Designing a minibinder against a bacterial UBC core domain-containing protein

The target is a bacterial UBC core domain-containing protein, or one domain of it: MTPVIEKAIADIRSSFPECQVDAEPDGSSGAHVMVREMPLGPPYAQQTIWVGFQITFQYPYADVYPHFTCADLKRADGRALGEGLAPASHRGRPAMQISRRSNKLNPATDTAALKLLKVMQWLRTHP

The starting binder has 88 residues: SMEEREKRRLKRELMRLLDEFERLVREYMRRNKRMSAKQRKAVEIALEFIEYARKLVREGKLNIKDLKEGIELIRSLIRKIKREIRAQ

In silico complex, binder last:
């Protein structure tokens, strides 16, 4: 992992102290990150989820995108999930892909922690 | 082998682009004596990234796919900083 990615992971731990954050090398100087016990709740059926993503060696010039979560992510009311959520595979396992590309990535300010916060805010407000 | 020759070619190209990008970052610094905090941070990130990218190339830690992606990234960053310099 590069020093900037090591710092990015530390920032995620600080920003989500209630979550269990695991990170491992991705084999190309980046990291695979897994955030467990992320609060979710209504309108979704799940009270907590996991969120997985890769921070590639080009970080901070590469967007942290996409994110992945529980394959069984569903609304409590039974309605279909909205746009930006689609079944996928993540690290060899079924997952739900969360597709939230950054429009105007700013490498100086747009940290992986800030991105995760934005993705979760979007997920909670855009079912 | 063909793969080894391509990898050596891509390493040389990426190193050349990193050198060009560093030159442009330092030119931007010289032309913009009163950089904002945001601009100073952007320059700091660029120089740190260049140093790390060179280390990765020298240590052989980038495969052909990574080298190609790095080349495209640095080309994009060069285009961006050229625009910033022209806008001054």

The site consists mostly of target loops, which the binder meets with its second and third helices. Target Y61 is surrounded by binder I45, A46, F49, L73 and L77, while target Q58 meets binder F49, E69 and L73. Target F57 lies against binder L56, L62 and D66. Target T2, P3, S28, S29 and A108 supply further contacts.

All structures and binding effects here come from computation rather than measurement. Each round makes a substitution in the template, meaning the best design so far.

Round 1. Problem: What does A46P do in the binder's second helix? Solution: It is predicted to weaken binding greatly, and the template stands. The backbone of A46 hydrogen-bonds to target Y61, but with proline no reliable complex emerges. Proline lacks an amide hydrogen and adds a rigid ring, so it probably distorts or crowds the helix where Y61 approaches.

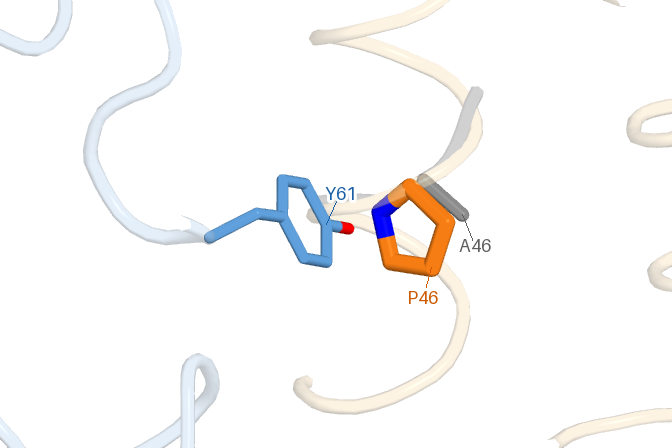
Binder A46P is shown beside target Y61, with the old side chain gray, the new one orange and the target blue. The close-ups each come from a single predicted structure, whose polar contacts are dashed; a bond that most other predictions lack is treated as absent in the text.

Round 2. Problem: Does L56I, further along the second helix, make a difference? Solution: Predicted binding strengthens, and I56 enters the template. Leucine rests against target S29 and F57, whereas isoleucine keeps only S29 in this model. Elsewhere, the backbone of binder E69 gains a hydrogen bond to target Q58. Moving the side chain's branch point may let the helices settle a little differently.

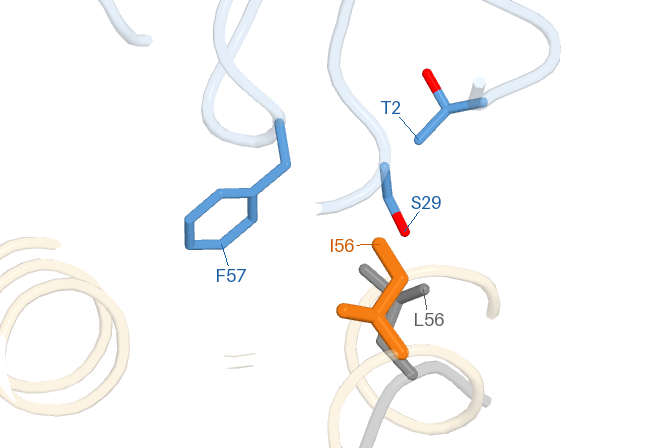
Binder L56I is shown with target T2, S29 and F57.

Round 3. Problem: With I56 in place, how does A46P fare? Solution: Again it is predicted to weaken binding severely, so alanine stays. The template still has the backbone hydrogen bond from A46 to target Y61, and the proline variant cannot be placed with confidence. The same local strain is the likely cause.

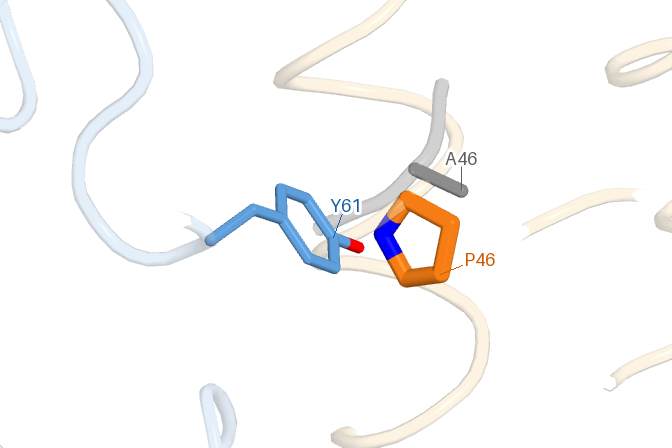
Binder A46P appears next to target Y61.

Round 4. Problem: What about A46Y, an aromatic ring at the same position? Solution: Modelled binding becomes much weaker, and the template keeps A46. Alanine allows a backbone hydrogen bond to target Y61, while tyrosine leaves the binding arrangement uncertain. Together with proline, this suggests that such a close approach needs a small, helix-friendly residue.

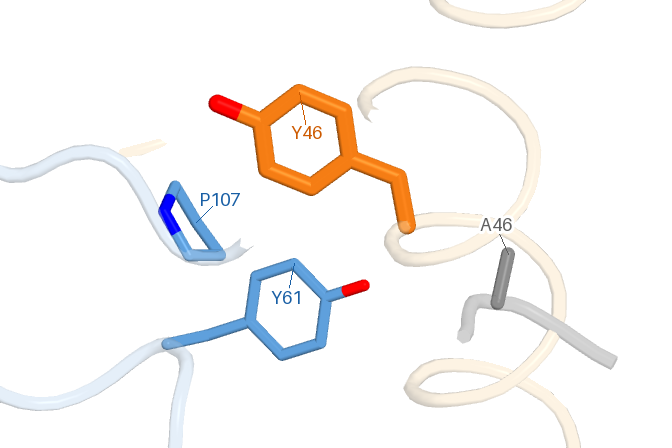
Binder A46Y is drawn with target Y61 and P107.

Round 5. Problem: What follows from L77Y in the third helix? Solution: A large weakening of binding is predicted, and the substitution is dropped. L77 forms part of the nonpolar surface around target Y61, and with tyrosine there is no dependable complex. A longer, rigid side chain with a hydroxyl may not fit that space.

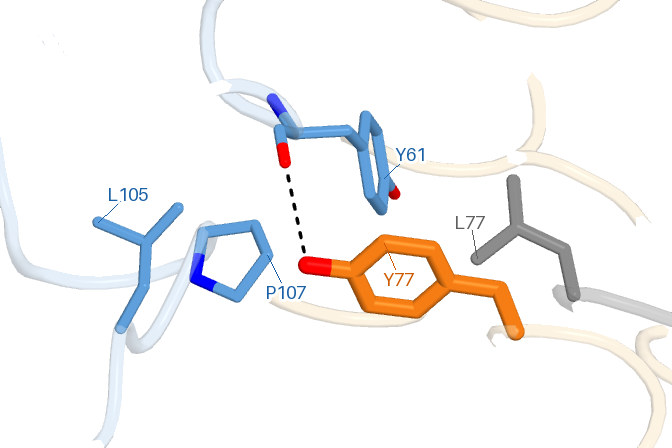
Binder L77Y is shown with target Y61, L105 and P107.

Round 6. Problem: How does the second helix respond to Y52L? Solution: The substitution is predicted to weaken binding sharply, leaving the template unchanged. Y52 lies against target P3, whereas the leucine variant finds no convincing placement. One possibility is that this position prefers a side chain with a polar tip, which leucine lacks.

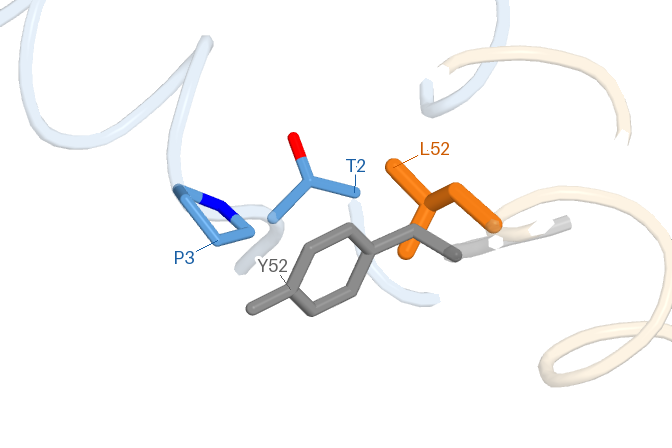
Binder Y52L appears with target T2 and P3.

Round 7. Problem: What is the effect of L73S in the third helix? Solution: Computed binding is far weaker, so leucine remains. L73 touches both target Q58 and Y61, and with serine the model cannot settle on a complex. Small and polar, serine probably leaves a gap where leucine covers these two residues.

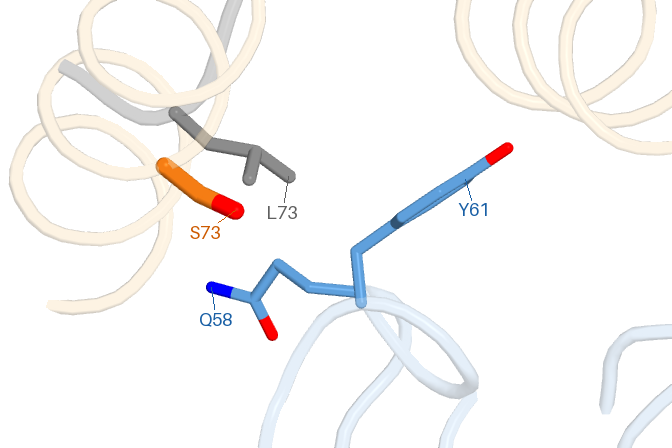
Binder L73S is drawn with target Q58 and Y61.

Round 8. Problem: What happens with E48Y in the second helix? Solution: Binding is predicted to weaken greatly, and E48 is retained. Glutamate only grazes target P3, yet the tyrosine variant has no trustworthy bound structure. So faint a contact does not explain the result.

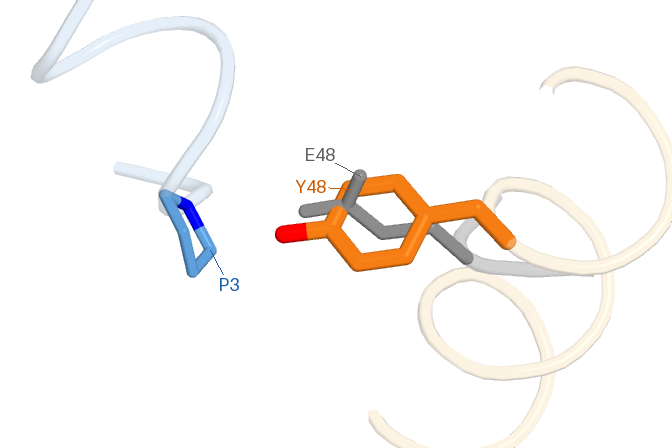
Binder E48Y is shown near target P3.

Round 9. Problem: Does A53V, also in the second helix, matter? Solution: It is predicted to strengthen binding, and V53 joins the template. Neither alanine nor valine touches the target consistently, so direct contacts offer no explanation. The extra nonpolar bulk might improve packing within the binder.

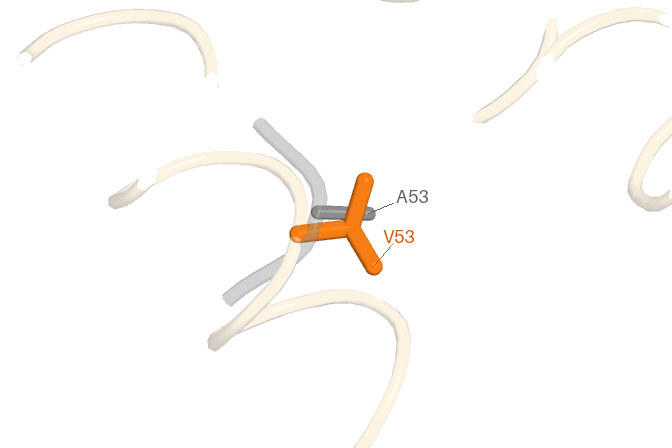
Binder A53V is shown with no target residue close enough to draw.

Round 10. Problem: On the template carrying V53 and I56, what does Y52E do? Solution: Predicted binding grows stronger, and E52 is carried forward. Tyrosine here touches target T2 and P3, while glutamate touches only P3, so added contact is not the reason. Glutamate may rest its methylene groups on the proline and turn its charge toward water. That would fit the result for leucine, although the template has changed since then.

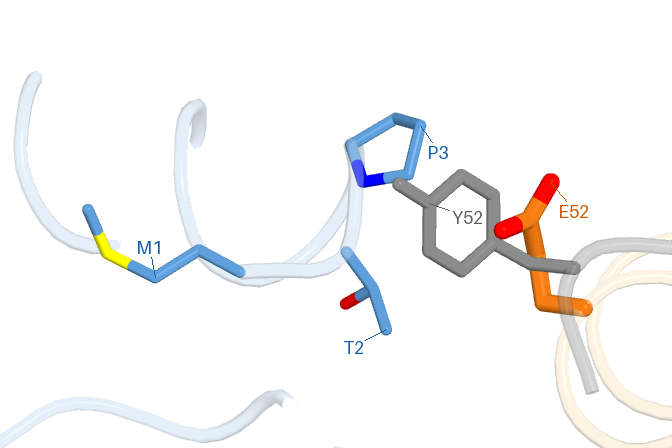
Binder Y52E appears with target M1, T2 and P3.

Round 11. Problem: What comes of D66I in the third helix? Solution: Much weaker binding is predicted, and the template keeps D66. Aspartate hydrogen-bonds to target S28 and leans on target F57. Isoleucine preserves the F57 contact but loses the hydrogen bond, and binder L62 also loses its hold on F57. The bond to S28 probably helps position this end of the interface.

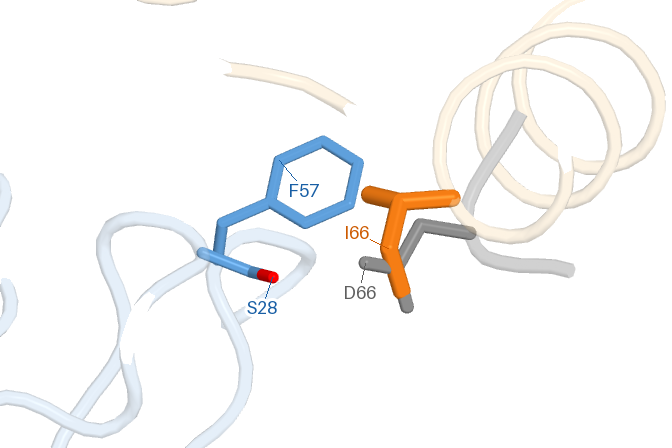
Binder D66I is drawn with target S28 and F57.

Round 12. Problem: Back in the second helix, how does V53E compare? Solution: It is predicted to weaken binding, so valine stays. V53 merely brushes target F57, while glutamate sits against it. The fuller contact may carry a cost, because it puts a negative charge beside a nonpolar ring, partly away from water.

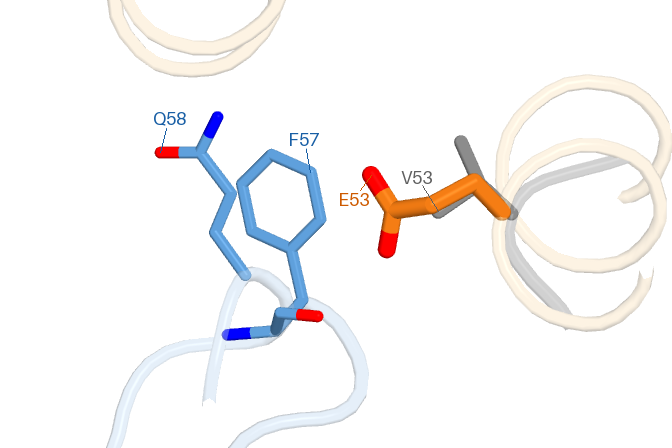
Binder V53E is shown with target F57 and Q58.

Round 13. Problem: What does removing a charge through E69Q do in the third helix? Solution: Predicted binding is essentially unchanged, and the template retains E69. Both residues hydrogen-bond to target Q58 through their backbone, which suggests that the negative charge contributes little.

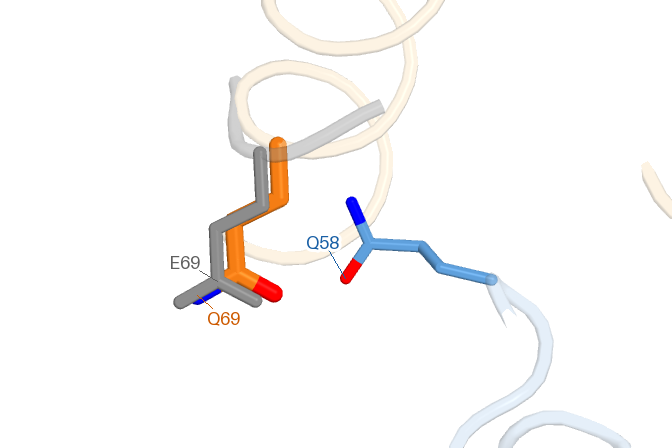
Binder E69Q appears beside target Q58.

Round 14. Problem: And if the substitution is E69Y? Solution: Modelled binding weakens greatly, and tyrosine is set aside. The backbone hydrogen bond to target Q58 survives, so that contact cannot account for the loss. A bulky ring may suit this spot less well than a flexible polar chain.

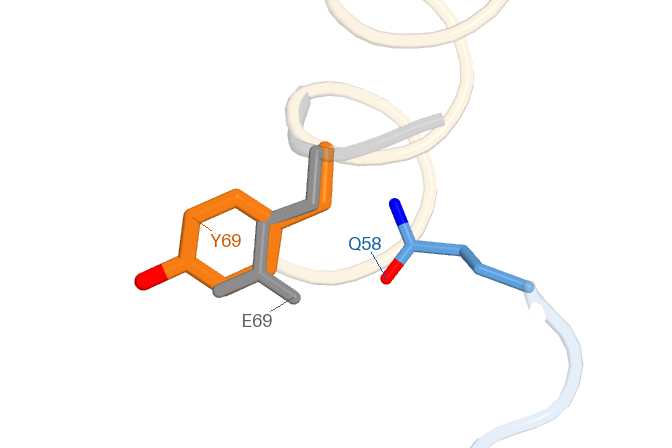
Binder E69Y is drawn with target Q58.

Round 15. Problem: What does reversing the charge with E69K bring? Solution: Binding is predicted to stay about the same, and E69 remains. Lysine keeps the backbone hydrogen bond to target Q58. Glutamate, glutamine and lysine are all flexible and polar, and those properties appear to matter more here than charge.

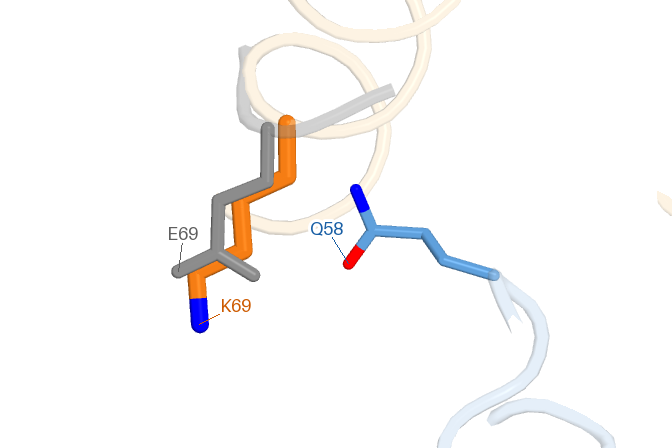
Binder E69K is shown next to target Q58.

Round 16. Problem: How does F49I, in the middle of the second helix, fare? Solution: It is predicted to weaken binding severely and is not kept. F49 lies against target Q58 and Y61, while isoleucine yields no reliable complex. A shorter, branched side chain probably cannot replace the ring's broad face.

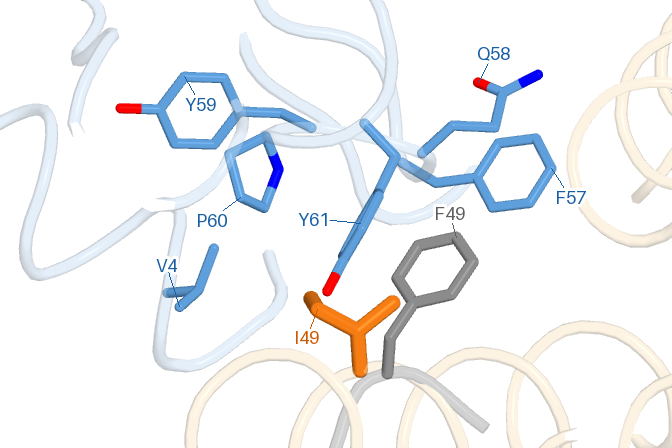
Binder F49I appears among target V4, F57, Q58, Y59, P60 and Y61.

Round 17. Problem: What about a larger ring there, with F49W? Solution: Computed binding is again far weaker, and F49 stays. Tryptophan still touches target Y61 and adds a hydrogen bond to the backbone of target F57, but it loses the contact with target Q58. The position seems to suit phenylalanine's size and shape, and the new bond evidently does not compensate.

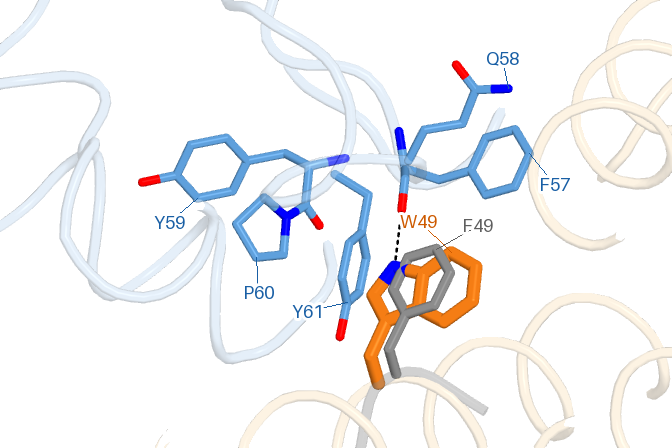
Binder F49W is drawn with target F57, Q58, Y59, P60 and Y61.

The best design overall combines Y52E, A53V and L56I. Its interface is modelled with confidence, and it is predicted to bind far more strongly than the starting binder.

Its sequence is: SMEEREKRRLKRELMRLLDEFERLVREYMRRNKRMSAKQRKAVEIALEFIEEVRKIVREGKLNIKDLKEGIELIRSLIRKIKREIRAQ

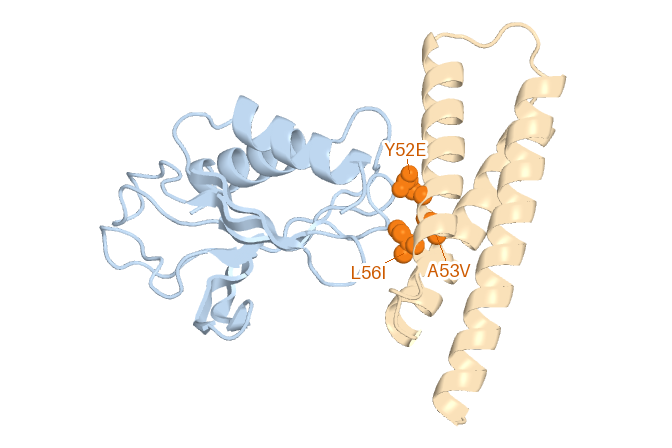
The whole final complex shows the target in pale blue and the binder in pale orange, with side chains that differ from the start as orange spheres.

What does this target want from a binder? The predictions favor a close nonpolar fit around target Y61, built from binder I45, F49, L73 and L77, with F49 and L73 also covering target Q58. They favor a small alanine at binder position 46, whose backbone bonds to Y61. Around target S28, S29 and F57, the preferred binder presents I56, L62 and the hydrogen-bonding D66. Among the residues tried, valine does best at binder position 53 and glutamate at 52, beside target P3, while position 69 accepts a flexible polar side chain of either charge or none.

On the binder, the predictions argue against proline at 46, tyrosine at 46, 48, 69 or 77, leucine at 52 and glutamate at 53. They also disfavor replacing D66 with isoleucine, shrinking L73 to serine, or exchanging F49 for isoleucine or tryptophan.